# Binder Notebook: A Three-Helix Minibinder Against a MarR Family Regulator

The target was a MarR family transcriptional regulator from Streptomyces, possibly one domain of it. Proteins of this family typically bind DNA and control gene expression.

Target sequence: MDQPDATTGRAPGPAPEPAELAGRLRAVIQLLLPLLRGQSLHRDLTPSRMAALAVLAAHGPLRVGELAARMNIALSTTSRMVDLLDGCGWIARRPDPDDQRASLISLNDDGLALLGAVRRETTGMLAERIARLAPDRQRLLHDALPALEDLAEWAQPPAARCADRPAPPTP

The binder was a 64-residue helical minibinder.

Starting binder sequence: SPSREEMEERGKEVVEEFGLPFDDFYREIVEELIDDFREDGFDEIDDFLGLLSHFLRYLLNIIA

This is the structural model for those sequences.
Amino acid sequence: MDQPDATTGRAPGPAPEPAELAGRLRAVIQLLLPLLRGQSLHRDLTPSRMAALAVLAAHGPLRVGELAARMNIALSTTSRMVDLLDGCGWIARRPDPDDQRASLISLNDDGLALLGAVRRETTGMLAERIARLAPDRQRLLHDALPALEDLAEWAQPPAARCADRPAPPTP
Amino acid sequence: SPSREEMEERGKEVVEEFGLPFDDFYREIVEELIDDFREDGFDEIDDFLGLLSHFLRYLLNIIA
Repeated sequence: MDQPDATTGRAPGPAPEPAELAGRLRAVIQLLLPLLRGQSLHRDLTPSRMAALAVLAAHGPLRVGELAARMNIALSTTSRMVDLLDGCGWIARRPDPDDQRASLISLNDDGLALLGAVRRETTGMLAERIARLAPDRQRLLHDALPALEDLAEWAQPPAARCADRPAPPTP
Repeated sequence: SPSREEMEERGKEVVEEFGLPFDDFYREIVEELIDDFREDGFDEIDDFLGLLSHFLRYLLNIIA
């Protein structure tokens, strides 16, 4: 009598073992990662440039030295990255009010719009797929989110949370 | 300048330090970053690793 449950075996019965659930979740996440990363909206928006823009979005305005420190890269590399981002038209420089020999780096309106467009594209693609689910499946997905959010928070490296206490990343 | 093989090996170590599996998805990210890093004229291994780390943080923050 090791048949599936009373509805011929494919309907929900007892909760799956954690290991089975983890395997299925990992597989689904791997299939969704390309969608969630988003397609590049701009050929010049490379992973390294996106990393720098994200730090500026979260922590800017910053001096070049502060950006270098946050990214744990050399000052010369950071200065060159800033020049590349400036050439793309995504950042602004202004004098530091506390030291007019230094400049503060921040996203300009085009840089902010670019990051917004990436977020909207990613969210829109996922929302279209969610909208094709039956309403009861959409409700199940909604109800599962707190558990997924808990799992995601536990996966964050402790050093990253401590190192960026004033503005930890939140969805 | 670090070789591509060195960047790939060290990049894999960074992905694994984040607790992530080094599957085809993360391998492609490492390869893409290597290509872009070199195209932009960067050549220090520690800078490559820093940029990779921050891209992975960005990617994980989208998911969270």

The site on the target mixed greasy and charged surface. Leu33, Leu36, Met50, Ala51, Ala54, Met71, Met81 and Leu84 offered nonpolar contact, while Arg37, Arg49, Arg70 and Arg80 brought positive charge. Thr46 and the stretch Asn72 to Ala74 lay in loops. The binder met this surface mainly with helices 2 and 3.

Every complex here was modelled, and every binding outcome was computed from such models, not measured. Each step was compared with the running best, which at first was the starting design.

## Arginine 57 to glutamine

The first substitution, in helix 3, was arginine 57 to glutamine. The predicted effect was neutral, and the running best stayed as it was. Neither side chain held a steady contact with the target. The change removed a positive charge, but apparently at a place where the target did not feel it.

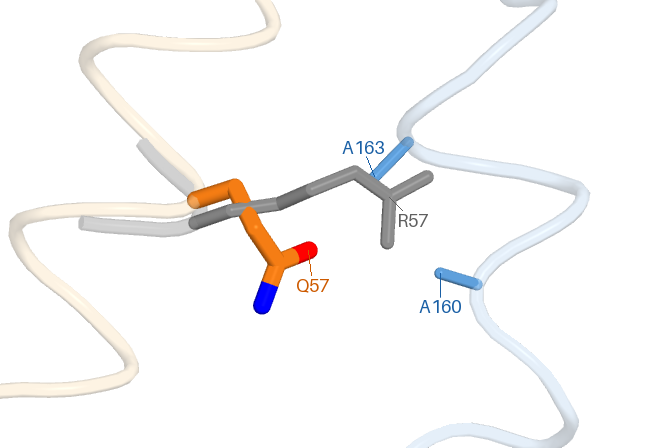
Close-up of arginine 57 to glutamine, with the old side chain in gray, the new one in orange, and target residues Ala160 and Ala163 in blue. Here and below, any dashes link polar atoms that lie close in one sampled model; the text follows the consensus of the predictions, so the two can differ.

## Asparagine 61 to lysine

Next came asparagine 61 to lysine, also in helix 3. It ranked level with the running best and was not carried forward. Here a positive charge was added rather than removed, and again the residue had no steady target contact before or after. That probably explains the lack of effect.

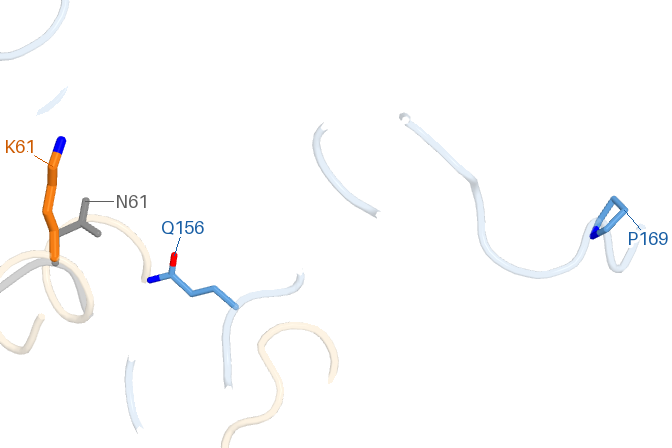
Close-up of asparagine 61 to lysine, with target residues Gln156 and Pro169.

## Glutamate 17 to serine

In helix 1, glutamate 17 was changed to serine. No real change in binding was predicted, so the running best stood. Neither residue touched the target steadily. Elsewhere, the binder's Ile63 picked up a contact with the target's Ile29, but this brought no predicted gain.

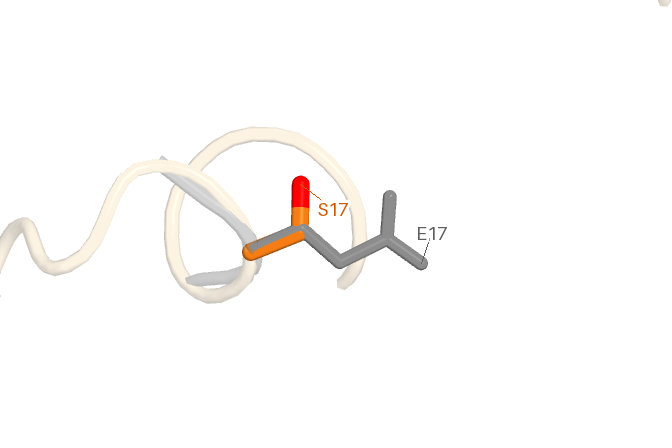
Close-up of glutamate 17 to serine, with the old binder laid onto the new pose and no target residue close enough to be drawn.

## Glutamate 32 to valine, with tyrosine 58 to phenylalanine

Two substitutions were made together: glutamate 32 to valine in helix 2 and tyrosine 58 to phenylalanine in helix 3. The pair was predicted to bind far worse, and was dropped. Before it, Glu32 formed a salt bridge with the target's Arg37 and touched Pro47, while Tyr58 lay against Met50 and Ala54. The new model was too uncertain for its contacts to be read. Valine cannot replace a negative charge beside arginine, which may have contributed, but the two effects cannot be separated.

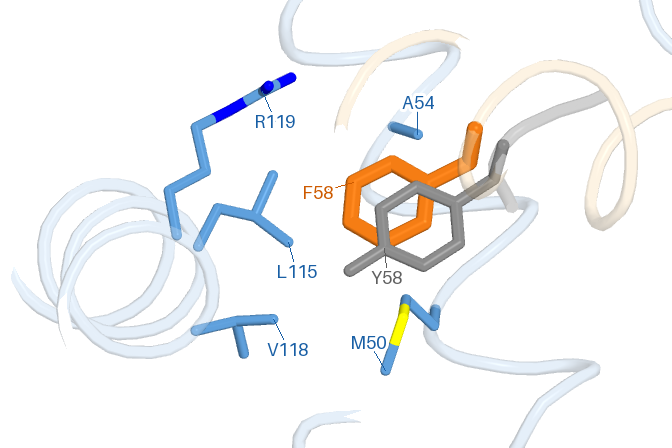
Close-up of tyrosine 58 to phenylalanine, with target residues Met50, Ala54, Leu115, Val118 and Arg119.

## Leucine 51 to valine

Leucine 51 to valine trimmed a side chain in helix 3. It ranked about the same as the running best, which was kept. Leucine had rested against the target's Ser48, Ile73 and Met81; valine kept the first two and lost Met81. Both side chains are nonpolar, so the smaller one probably preserved enough of the contact.

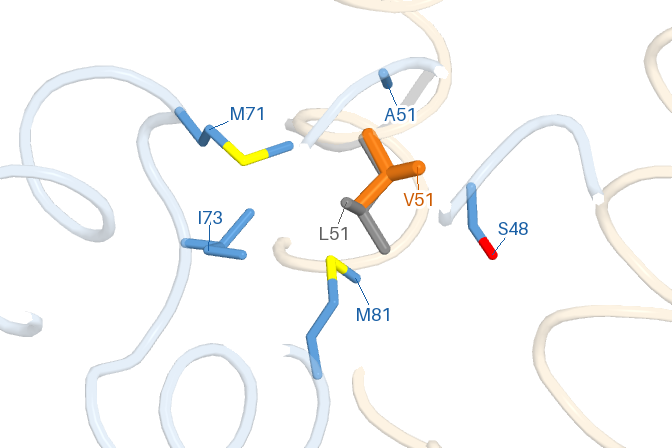
Close-up of leucine 51 to valine, with target residues Ser48, Ala51, Met71, Ile73 and Met81.

## Phenylalanine 25 to isoleucine

At the start of helix 2, phenylalanine 25 was replaced by isoleucine. The predicted effect was again neutral, and the substitution was not kept. Phenylalanine had covered the target's Leu33, Pro34 and Arg37, whereas isoleucine kept only Pro34. Nearby, the binder's Gly19 backbone and Tyr26 side chain each gained a hydrogen bond to Gln30, the latter to its backbone, and Tyr26 also reached Pro34. These gains may have offset the lost contact.

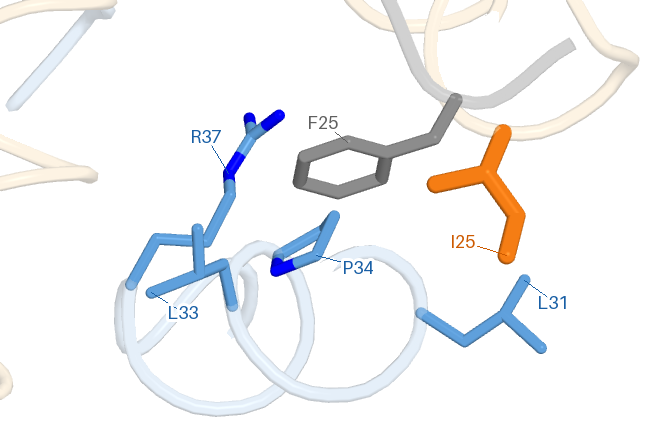
Close-up of phenylalanine 25 to isoleucine, with target residues Leu31, Leu33, Pro34 and Arg37.

## Phenylalanine 55 to tyrosine

Phenylalanine 55 to tyrosine added a hydroxyl group in the middle of helix 3. This step was predicted to bind better, and it became the running best. The ring still lay against the target's Arg37, Pro47 and Met50, and tyrosine added a hydrogen bond to Arg37. The binder's Leu51 lost its contact with Ser48. The likely reason for the gain is that the new polar group found a partner while the aromatic contact survived.

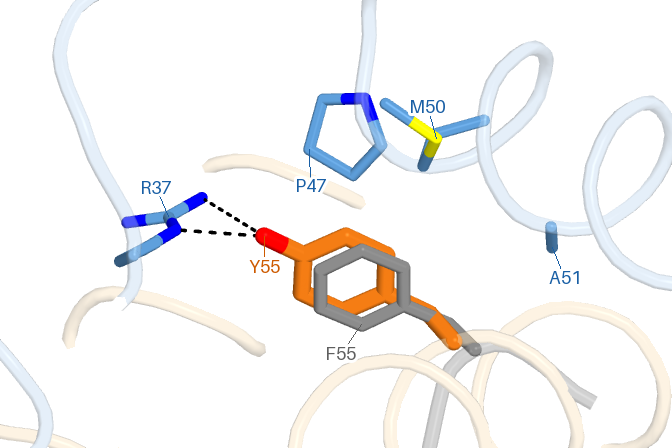
Close-up of phenylalanine 55 to tyrosine, with target residues Arg37, Pro47, Met50 and Ala51.

## Aspartate 23 to asparagine, with histidine 54 to serine

Starting from the Tyr55 design, this step combined aspartate 23 to asparagine, in the loop before helix 2, with histidine 54 to serine, in helix 3. The pair ranked better and was carried forward as the running best. Asp23 had made only slight contact with the target's Gln30; Asn23 formed a hydrogen bond to it. His54 had touched Val55 and Met71 and bonded to the backbone of Arg70, but Ser54 kept only Met71. The binder's Leu51 regained Ser48, while Glu32 lost Pro47. The new bond to Gln30 may have helped, though the pair was never split to show which change mattered.

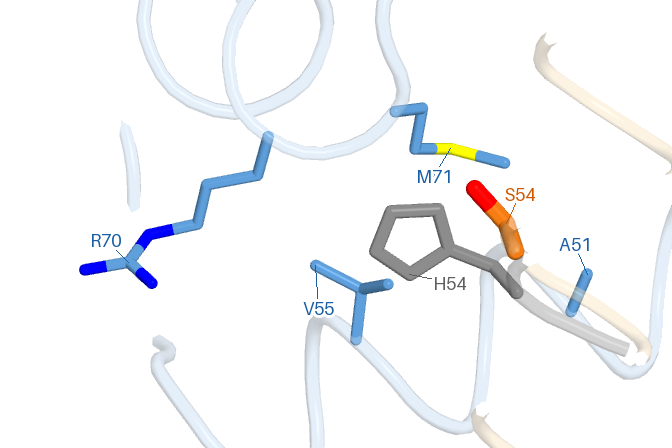
Close-up of histidine 54 to serine, with target residues Ala51, Val55, Arg70 and Met71.

## Phenylalanine 25 to tryptophan, with isoleucine 29 to phenylalanine

Two larger aromatics entered helix 2: phenylalanine 25 to tryptophan and isoleucine 29 to phenylalanine. Together they were predicted to bind worse, so neither was kept. Trp25 held the target's Pro34 and Arg37 but lost Leu33. Phe29 kept Arg37 and added Pro47, and other contacts appeared nearby. The contact list does not explain the loss; crowding from the added bulk is one possibility.

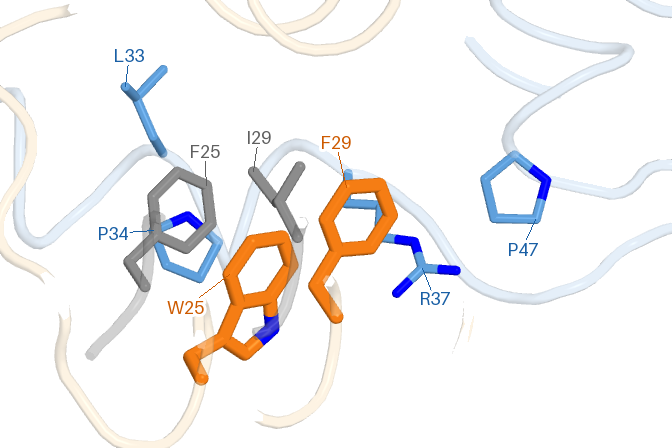
Close-up of phenylalanine 25 to tryptophan and isoleucine 29 to phenylalanine, with target residues Leu33, Pro34, Arg37 and Pro47.

## Aspartate 36 to glutamate

Aspartate 36 to glutamate lengthened an acid in helix 2. It ranked about equal to the running best, which was retained. Both acids formed hydrogen bonds with the target's Thr46 and Ser48, including one to the backbone of Ser48. Keeping the same charge and polar bonds probably explains the tie.

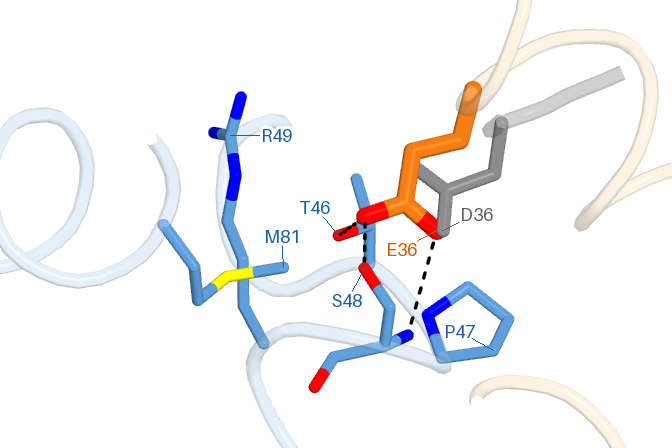
Close-up of aspartate 36 to glutamate, with target residues Thr46, Pro47, Ser48, Arg49 and Met81.

## Glycine 41 to aspartate, with aspartate 47 to tyrosine

This step joined glycine 41 to aspartate, in the loop between helices 2 and 3, with aspartate 47 to tyrosine in helix 3. A large loss was predicted, and the running best was unchanged. Gly41 had made a backbone hydrogen bond to the target's Arg80. Asp47 had bonded to Thr77 and the backbone of Ala74, and touched Ile73. The new complex was not modelled with enough confidence to compare contacts. Replacing a small acid with a bulky ring may have cost those polar bonds, but the share of each substitution is unknown.

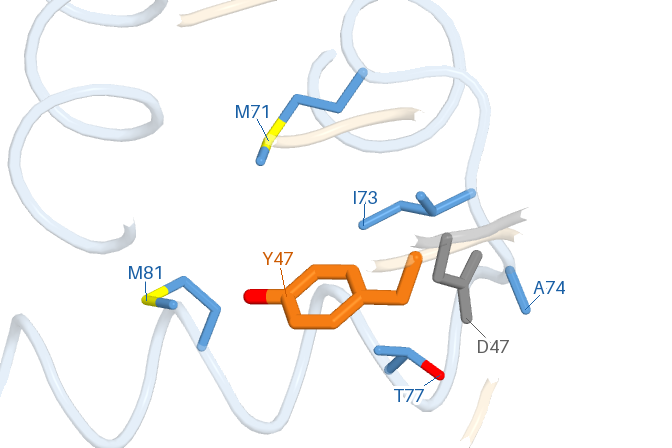
Close-up of aspartate 47 to tyrosine, with target residues Met71, Ile73, Ala74, Thr77 and Met81.

## Leucine 33 to methionine, with leucine 59 to phenylalanine

Leucine 33 to methionine, in helix 2, was paired with leucine 59 to phenylalanine, in helix 3. The combination was expected neither to help nor to hurt, and it was set aside. Met33 kept the target's Pro47 and Ser48, while Phe59 kept Arg37 and added Leu33. Tyr55 lost Met50. All four side chains are nonpolar, which fits the small net effect.

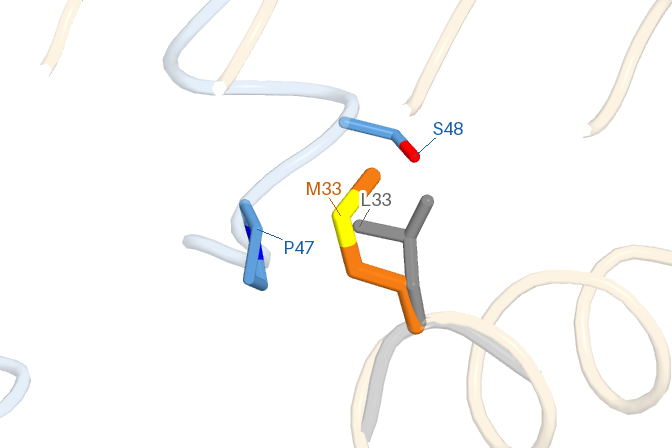
Close-up of leucine 33 to methionine, with target residues Pro47 and Ser48.

## Tyrosine 55 to methionine

Position 55 was revisited with tyrosine 55 to methionine. It ranked far worse than the running best and was rejected. Tyrosine had bonded to the target's Arg37 and rested against Pro47, Met50 and Ala51; methionine kept only Pro47. A flexible nonpolar chain offers neither the ring nor the hydroxyl, a likely cause of the loss.

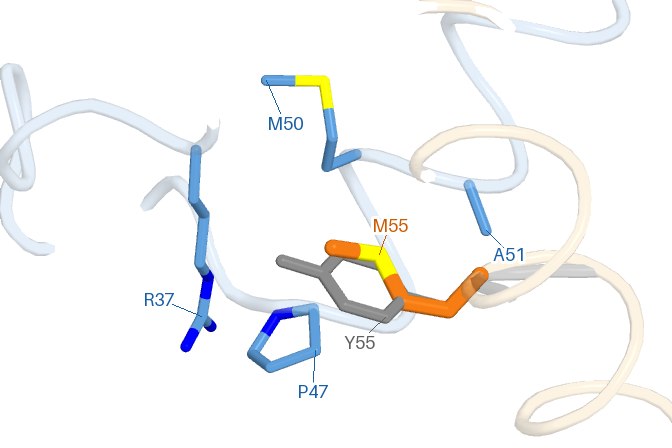
Close-up of tyrosine 55 to methionine, with target residues Arg37, Pro47, Met50 and Ala51.

## Serine 54 to tryptophan

Serine 54 to tryptophan put a large ring in helix 3. The step was predicted to bind worse, and Ser54 stayed. Tryptophan actually gained contacts, touching the target's Ala51, Val55 and Met71 and bonding to the backbone of Arg70. Meanwhile, the binder's Leu51 lost Ser48 and Ile73 and moved onto Met81. The bulk may have disturbed its neighbour more than its own contacts repaid.

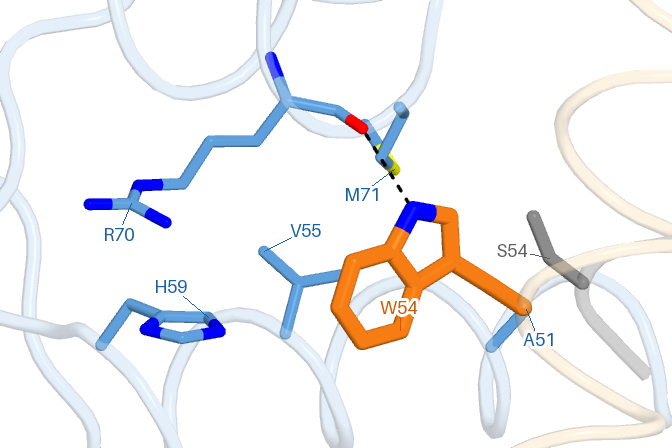
Close-up of serine 54 to tryptophan, with target residues Ala51, Val55, His59, Arg70 and Met71.

## Glutamate 32 to arginine, with aspartate 36 to tyrosine

Both acids on helix 2 were replaced at once: glutamate 32 to arginine and aspartate 36 to tyrosine. The predicted effect was strongly negative, and the running best held. Glu32's salt bridge gave way to a like charge near the target's Arg37, and Tyr55 lost its bond to that same arginine. Tyr36 touched Thr46 and Pro47 but lost the hydrogen bonds to Thr46 and Ser48. Charge repulsion probably contributed, although the pair does not divide the blame.

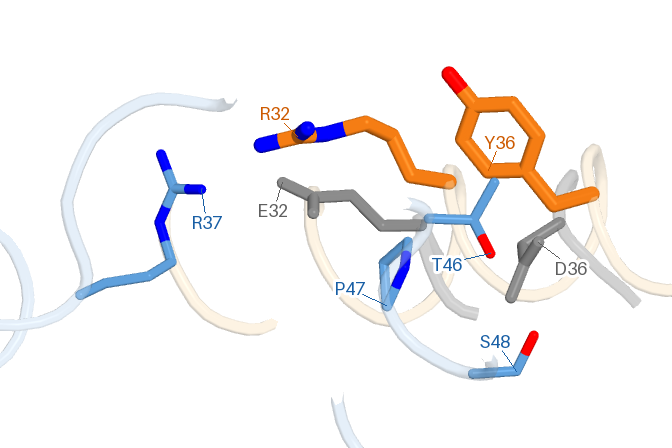
Close-up of glutamate 32 to arginine and aspartate 36 to tyrosine, with target residues Arg37, Thr46, Pro47 and Ser48.

## Leucine 33 to asparagine

Leucine 33 to asparagine placed a polar side chain in helix 2. It was predicted to bind far worse and was not adopted. Leucine had touched the target's Pro47 and Ser48; asparagine kept only Pro47. The whole pose shifted, and the binder's Phe42 lost Thr77, Arg80 and Met81. Asparagine is a poor substitute for a nonpolar contact, which may be why the original arrangement did not hold.

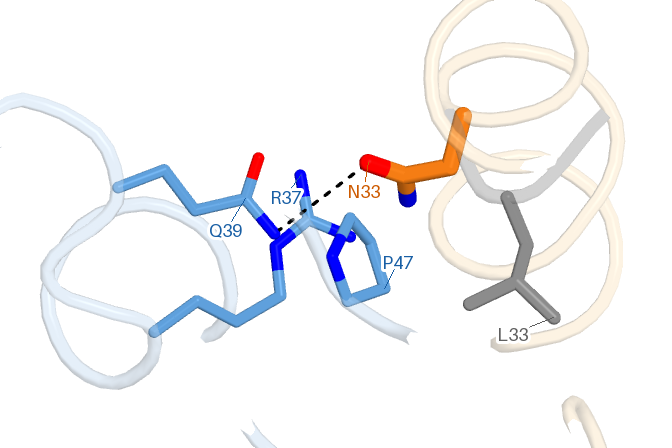
Close-up of leucine 33 to asparagine, with the old binder laid onto the new pose and target residues Arg37, Gln39 and Pro47.

## The final design

The overall best was the design carrying Asn23, Ser54 and Tyr55, predicted to bind far better than the starting design.

Final binder sequence: SPSREEMEERGKEVVEEFGLPFNDFYREIVEELIDDFREDGFDEIDDFLGLLSSYLRYLLNIIA

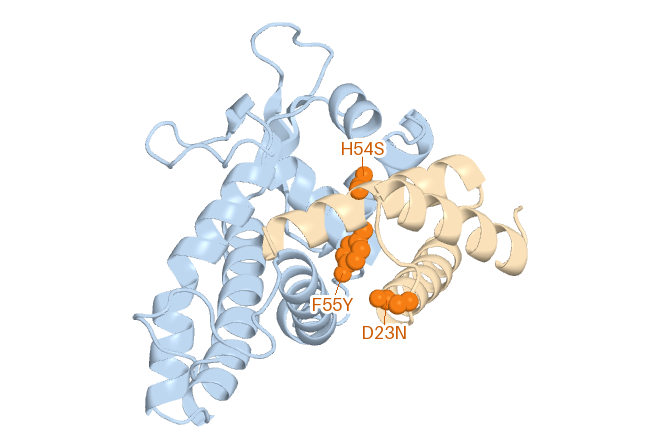
The whole final complex, with the target in pale blue, the binder in pale orange, and the side chains that differ from the start as orange spheres.

## What this target wants from a binder

The predictions favor an aromatic residue with a hydroxyl at position 55, where tyrosine both meets Arg37 and covers Pro47, Met50 and Ala51. Phenylalanine ranked lower there, and methionine far lower. Position 33 wants a nonpolar side chain against Pro47 and Ser48: leucine served, methionine was tolerated alongside another change, and asparagine was strongly disfavored.

An acid suits position 36, where aspartate and glutamate tied. Acids at 32, facing Arg37, and at 47, near Thr77 and Ala74, also look worth keeping, though their replacements were tested only in pairs. Asparagine at 23 and serine at 54 came in together, so their separate worth is unsettled, but tryptophan at 54 was disfavored.

Position 51 accepted leucine or valine, and position 25 accepted phenylalanine or isoleucine. Positions 17, 57 and 61, away from steady contact, tolerated the changes tried. Above all, the predictions advise against placing positive charge near Arg37, polar groups where Pro47 needs nonpolar cover, or extra bulk in a contact that already fits.